User: The target is the Rho-GAP domain of mouse beta-chimaerin, and the site is a mostly helical surface that includes the end of its chain. The binder is an 88-residue minibinder.

Target: CDLTTLVKAHNTQRPMVVDICIREIEARGLKSEGLYRVSGFTEHIEDVKMAFDRDGEKADISANIYPDINIITGALKLYFRDLPIPIITYDTYSKFIEAAKISNADERLEAVHEVLMLLPPAHYETLRYLMIHLKKVTMNEKDNLMNAENLGIVFGPTLMRPPEDSTLTTLHDMRYQKLIVQILIENEDVLF

Starting binder: GEREEMEREIKELIQEMLRELKELKEEFKRLLKRQRERDGDDDENDDLDEVDEAKLDPEVRAALLRARAARDRMNYTMFQRFAELKAL

Folding the sequences together gives this model.
Amino acid sequence: CDLTTLVKAHNTQRPMVVDICIREIEARGLKSEGLYRVSGFTEHIEDVKMAFDRDGEKADISANIYPDINIITGALKLYFRDLPIPIITYDTYSKFIEAAKISNADERLEAVHEVLMLLPPAHYETLRYLMIHLKKVTMNEKDNLMNAENLGIVFGPTLMRPPEDSTLTTLHDMRYQKLIVQILIENEDVLF
Amino acid sequence: GEREEMEREIKELIQEMLRELKELKEEFKRLLKRQRERDGDDDENDDLDEVDEAKLDPEVRAALLRARAARDRMNYTMFQRFAELKAL
């Protein structure tokens, strides 16, 4: 189910899975070493996905059932990867890549800001919520060892992919995907 | 054409609004730093969304609110202007 359809059907600003996972991560995981980089057990990550599919907002992802927070971050990343249309939509993908290629930092930031305004409302709001969250993660870098560059590496390919999937496009774009997410995190309180 | 002229006007407006926001954010950061030095607080968090408002002196909080208001005006203007451009 695409994001716009889901939030309309549920009369929410963003998917409840995103809300629930982020709240749990912020409650018990912000100081976890390698947050978002360290992988939880795949079988448990799939269990969380099935729990959301079965129980919706009533899914129990507490420490009693999933003490390893890396299972919850894994489930969140899986959710973004499995969206039929990525958070950064196919229609805006190339515009974001071209914005990231601008060498002057101020011009680049302005260009990224302009492309953000083209996102559908559900994508914009979900991205905003995620970027505020990832900023909090970077504010705990002393404990978790994750900065905006590290998170950009993880979330670049998680949040966007080209309309035509090819190895060459992926290789050429990879550094820009990382940079876009890094810019969004570092500048979230200006951009959103 | 008309579309290209509107695009240039929107970009110039956004650049001006972003400059204003940066100035207001810098004012907030200077006032926050002064308060924290007075209080012996070594917190370096100056994010407009994450800073703890309850701890702020009234003058510092007023600066925070001005910066947030400038950001909100800029984003609202951008949404409106790009919607108008799309309609062309």

How do they meet?

Expert: The binder's first helix lies against target D106, E110, D189 and V190. Its loop reaches target K135, K136, M139 and D189, and its second helix covers the area around target H113, M117, Y124 and F192. Every structure and outcome described here is a computational prediction, not a measurement.

User: What does K to D at binder position 11 do?

Expert: It is expected to hurt badly. The lysine, in the first helix, only grazes target E110 and E114, and the variant cannot be placed reliably. An aspartate probably brings repulsion near those two glutamates. The starting design remains the current lead.

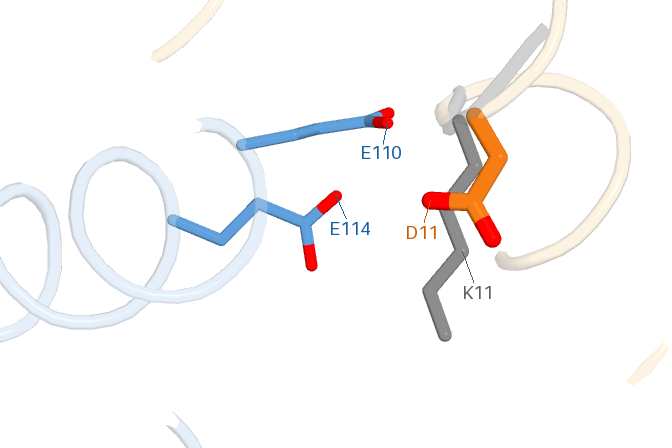
K to D at position 11, overlaid on the starting pose, with the old side chain gray, the new one orange and target E110 and E114 blue. The close-ups each come from a single predicted structure, whose polar contacts are dashed; a bond that most other predictions lack is treated as absent in the text.

User: And N to A at position 75?

Expert: That comes out far behind in the prediction. The asparagine, in the second helix, hydrogen-bonds to target H113. Alanine's methyl group cannot, which may be why no dependable binding arrangement emerges.

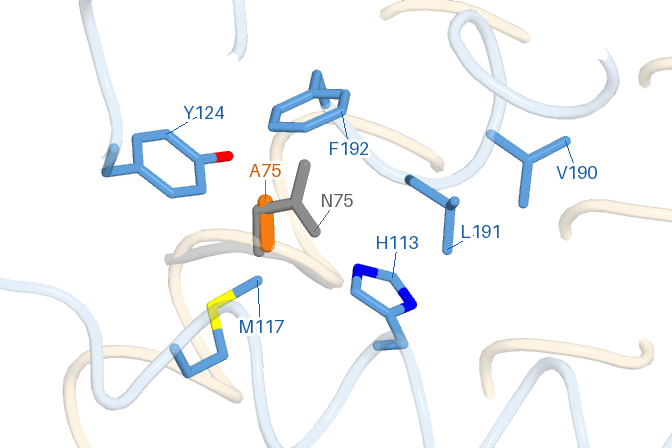
N to A at position 75, overlaid on the starting pose near target H113, Y124 and L191.

User: What about Q to M at position 15?

Expert: It is predicted to be harmless, with no gain. This first-helix glutamine hydrogen-bonds to target E110. Methionine gives up the bond but rests against target D106 and E110, apparently an even trade. Glutamine stays.

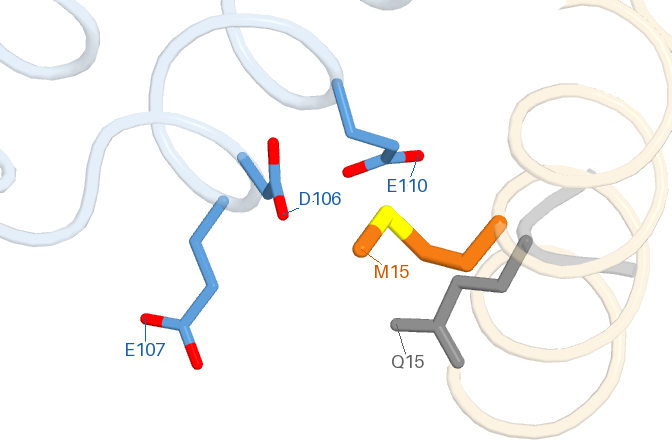
Q to M at position 15, with target D106, E107 and E110.

User: How does L to V at position 21 fare?

Expert: This edit is expected to help, and the variant becomes the current lead. Both side chains touch target V190 from the first helix, so the contacts do not explain the gain. The smaller hydrophobic group may simply fit more comfortably.

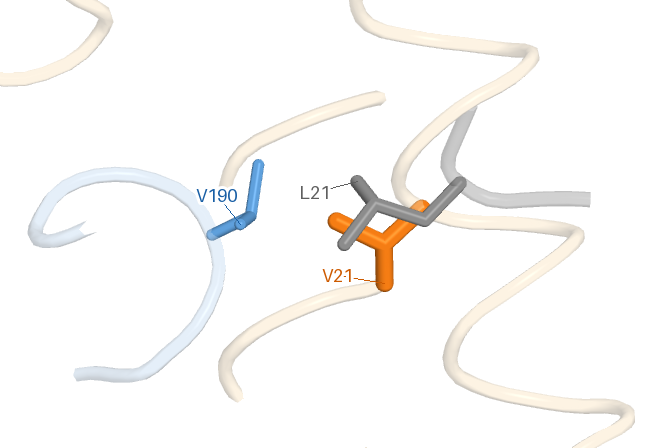
L to V at position 21, beside target V190.

User: What happens with I to R at position 14?

Expert: It is predicted to stabilize the complex greatly, and it is carried forward. Isoleucine hardly reaches target H113 from the first helix. Arginine hydrogen-bonds to that histidine and lies along target E110 and E114, while binder L18 gains contact with target L109. A long, positive side chain plausibly suits this acidic patch.

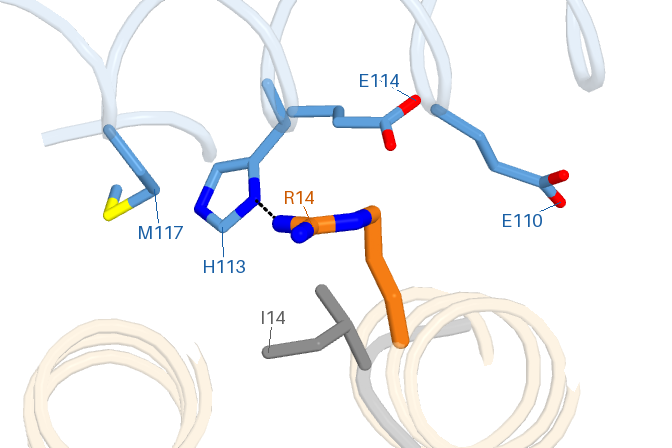
I to R at position 14, with target E110, H113 and E114.

User: And E to L at position 50, in the loop?

Expert: Leucine comes out ahead in the prediction and joins the current lead. Glutamate forms a salt bridge with target K136 and touches target M139. Leucine loses the bridge but touches both residues and adds target K135. Nonpolar contact with methionine and the lysines' hydrocarbon stems seems to outweigh the charge pair.

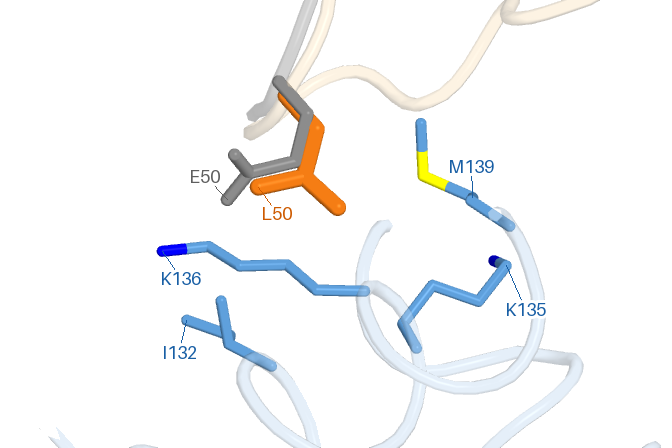
E to L at position 50, with target K135, K136 and M139.

User: What does R to H at position 71 do?

Expert: It is predicted to destabilize the complex severely. From the second helix, arginine hydrogen-bonds to the backbone of target D189 and leans on target V190 and F192. Histidine keeps those two neighbors but bonds to the V190 backbone instead, and several first-helix contacts disappear. The shorter, mostly neutral side chain may shift how the binder sits.

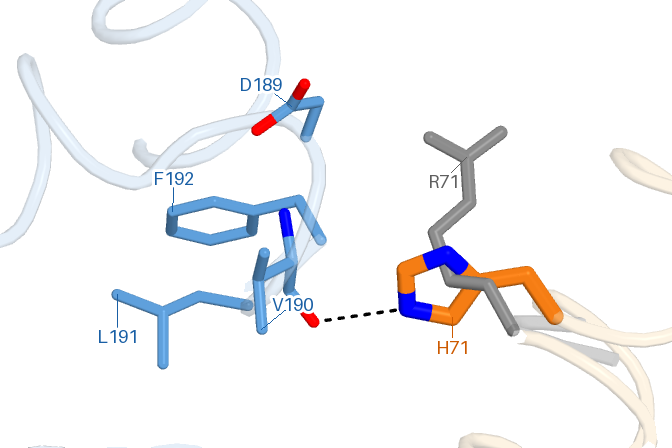
R to H at position 71, with target D189, V190 and F192.

User: How about Q to H at position 15?

Expert: The two come out about level in the prediction, so the current lead is unchanged. Histidine reproduces glutamine's contact and hydrogen bond with target E110. Together with the methionine result, this suggests a tolerant position.

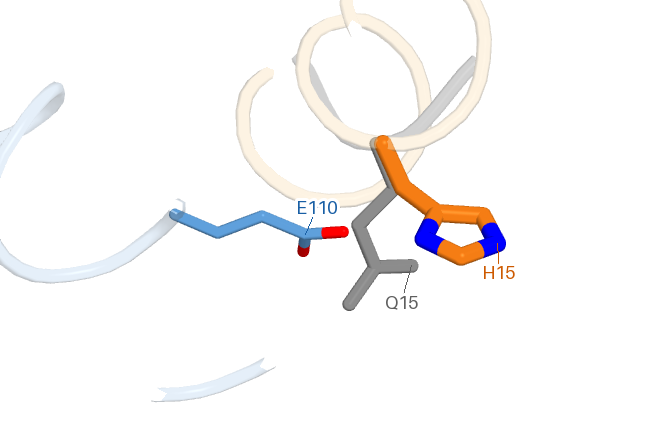
Q to H at position 15, beside target E110.

User: The next step is D to Y at position 47. What follows?

Expert: It is predicted to be very harmful. This loop aspartate sits close to the like charges of target E188 and D189, but it also forms a salt bridge with target K135. Tyrosine touches target K135 and M139 without pairing charges, and binder R14 loses its hydrogen bond to target H113. The lost bridge, the added bulk or both could be responsible.

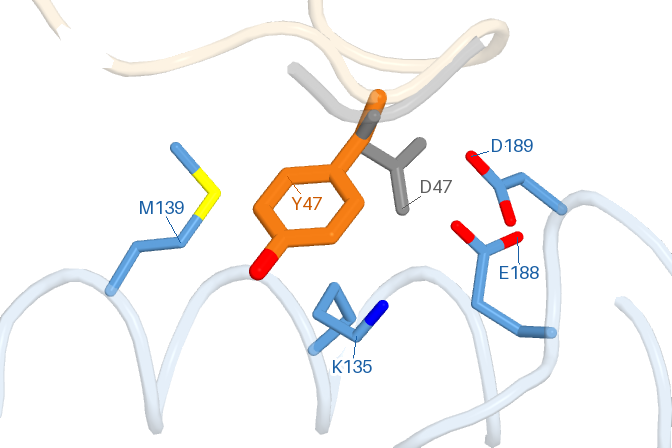
D to Y at position 47, with target K135, M139, E188 and D189.

User: And F to W at position 79?

Expert: Little change is expected, and phenylalanine stays. Either ring rests on target M117 and Y124 from the second helix, so the larger one finds no new partner.

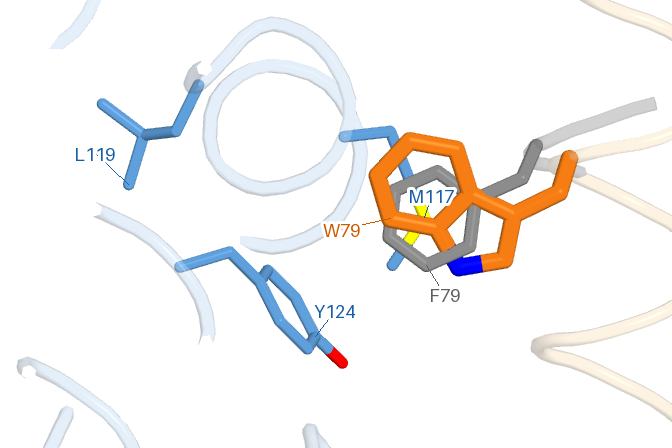
F to W at position 79, with target M117 and Y124.

User: What about K to R at position 25?

Expert: The swap is predicted to be harmless, but it is not adopted. Both residues form a salt bridge from the first helix to target D189. Arginine also touches target V190, to no evident benefit.

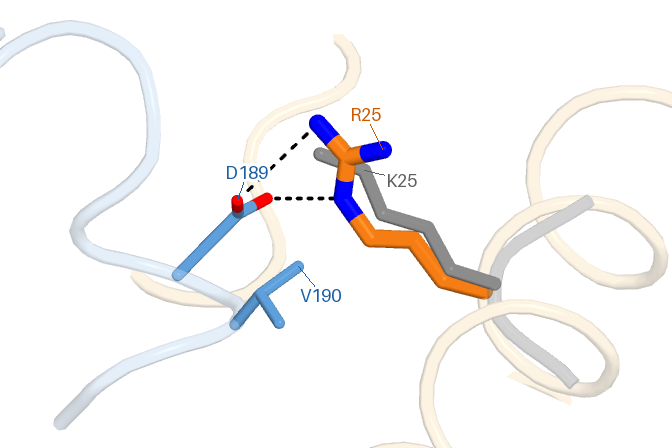
K to R at position 25, with target D189 and V190.

User: How does R to E at position 71 fare?

Expert: It falls far behind in the prediction, with no reliable placement on the target. Glutamate cannot donate arginine's hydrogen bond to the target D189 backbone, and it brings negative charge to an acidic region. As with histidine, the likely loss is arginine's combination of reach and positive charge.

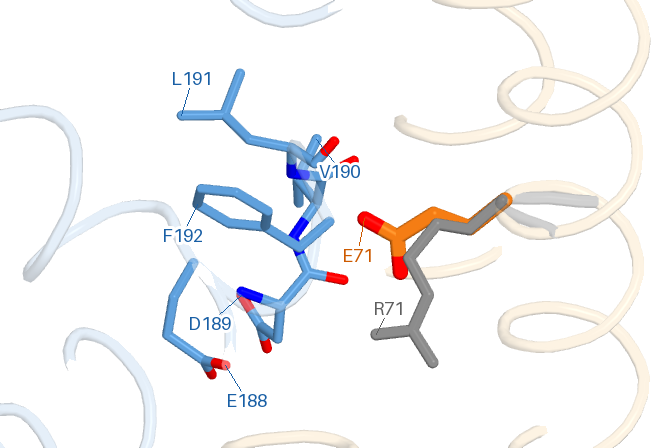
R to E at position 71, overlaid on the current lead's pose near target E188, D189, V190 and F192.

User: And V to E at position 21?

Expert: This is expected to hurt a great deal. Valine sits against target V190, whereas glutamate only brushes it and target D189. The salt bridge from binder K22 to target D106 also goes. An acid is probably a poor match for a nonpolar contact next to an aspartate.

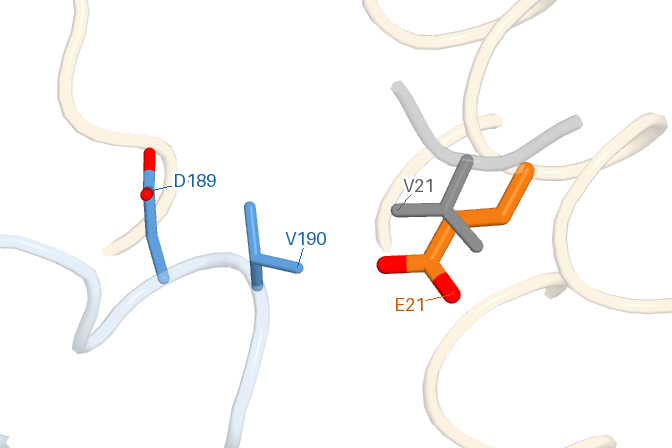
V to E at position 21, with target D189 and V190.

User: What happens with N to F at position 75?

Expert: It is predicted to destabilize the complex. In the current lead, asparagine hydrogen-bonds to target H113 and the backbone of target L191. Phenylalanine trades both bonds for contact with target Y124, and binder Q15 and L18 lose touch with target E110. Since alanine also trails, the polar bonds appear to matter here.

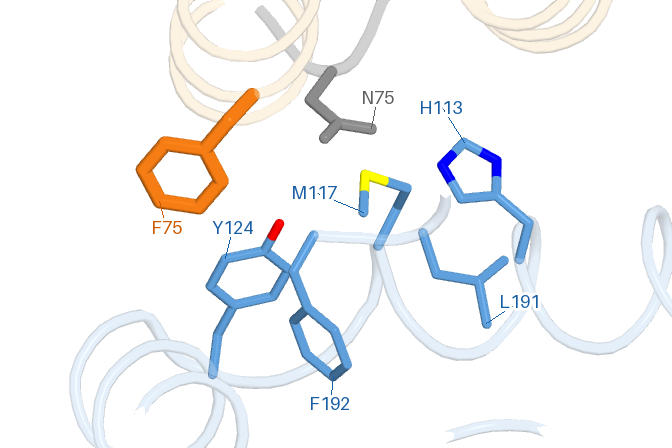
N to F at position 75, with target H113, Y124 and L191.

User: How about L to M at position 18?

Expert: It is expected to neither help nor hurt, so leucine stays. This first-helix position switches from target L109 and E110 to target H113 and V190. Binder R14 and K22 gain salt bridges to target E110, while K22 loses its bridge to target D106. The changes seem to cancel.

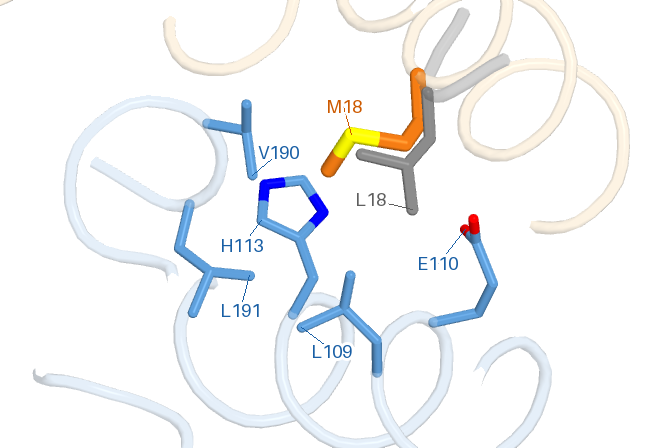
L to M at position 18, with target L109, E110, H113 and V190.

User: What does F to R at position 79 do?

Expert: It comes out roughly even in the prediction and is not kept. Arginine retains the contact with target Y124 but loses target M117, which binder N75 now touches. An aromatic ring is apparently not required here.

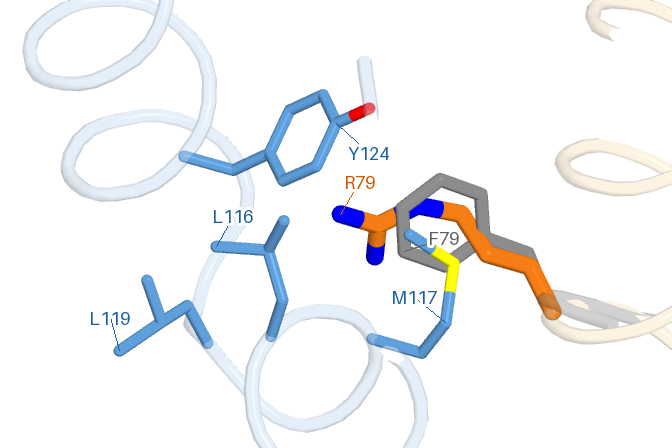
F to R at position 79, with target M117 and Y124.

User: And L to S at position 48?

Expert: That step is predicted to be very harmful, leaving no trustworthy bound arrangement. This loop leucine lies against target D189 and hydrogen-bonds to it through the backbone. Serine has the same backbone atoms, so leucine's bulk may be what holds the loop in position.

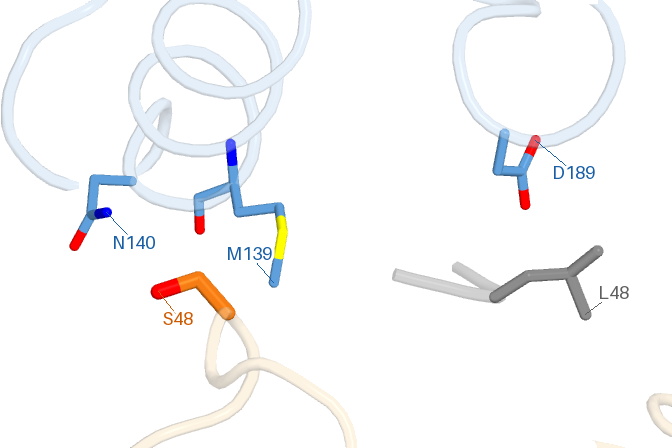
L to S at position 48, overlaid on the current lead's pose near target M139, N140 and D189.

User: What about K to R at position 22?

Expert: No real change is expected, and lysine stays. Arginine preserves the salt bridge from the first helix to target D106. It adds a contact with target L109, which seems to count for little.

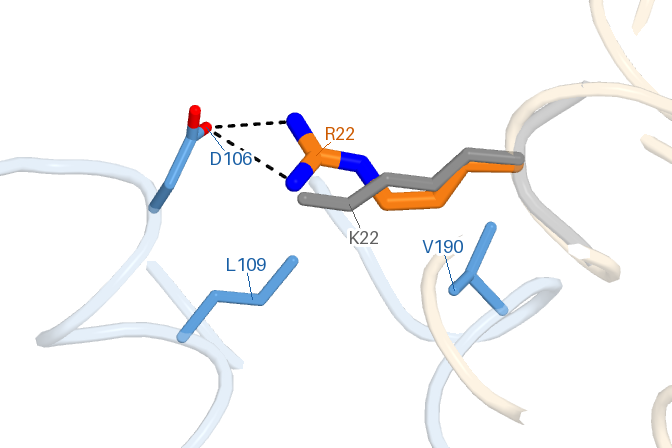
K to R at position 22, with target D106 and L109.

User: Which design is best overall?

Expert: It is the one combining L to V at position 21, I to R at position 14 and E to L at position 50. It comes out far ahead of the start in the prediction, with a confidently modelled interface.

Final binder: GEREEMEREIKELRQEMLREVKELKEEFKRLLKRQRERDGDDDENDDLDLVDEAKLDPEVRAALLRARAARDRMNYTMFQRFAELKAL

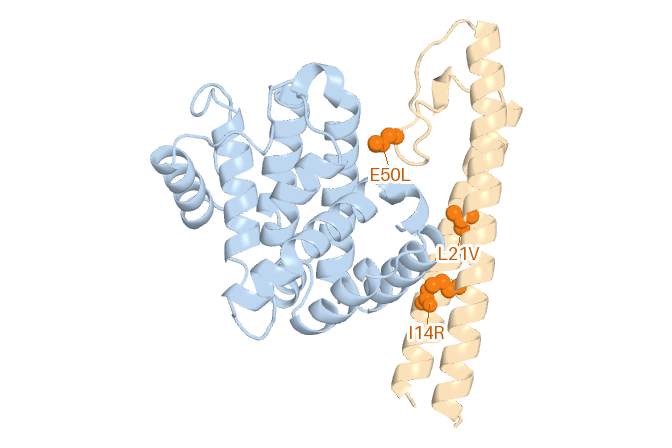
The whole final complex, with the target pale blue, the binder pale orange and the side chains that differ from the start as orange spheres.

User: So what does this target want from a binder?

Expert: On the binder's first helix, the predictions favor arginine at 14, reaching target H113 and its acidic neighbors, and a compact hydrophobic residue at 21 against target V190. On the second helix, they favor arginine at 71 and asparagine at 75, which hydrogen-bond to the backbone near the target's end, with the asparagine also engaging target H113. In the loop, they favor aspartate at 47 paired with target K135, leucine at 48, and leucine at 50 against target M139 and the nearby lysines.

Binder positions 15, 18 and 79 tolerate the replacements tried. Positions 22 and 25 accept lysine or arginine, though no edit tests removing their charge.

The predictions argue against acids at binder positions 11, 21 and 71, all near target carboxylates. They also disfavor histidine at 71, nonpolar residues at 75, tyrosine at 47 and serine at 48.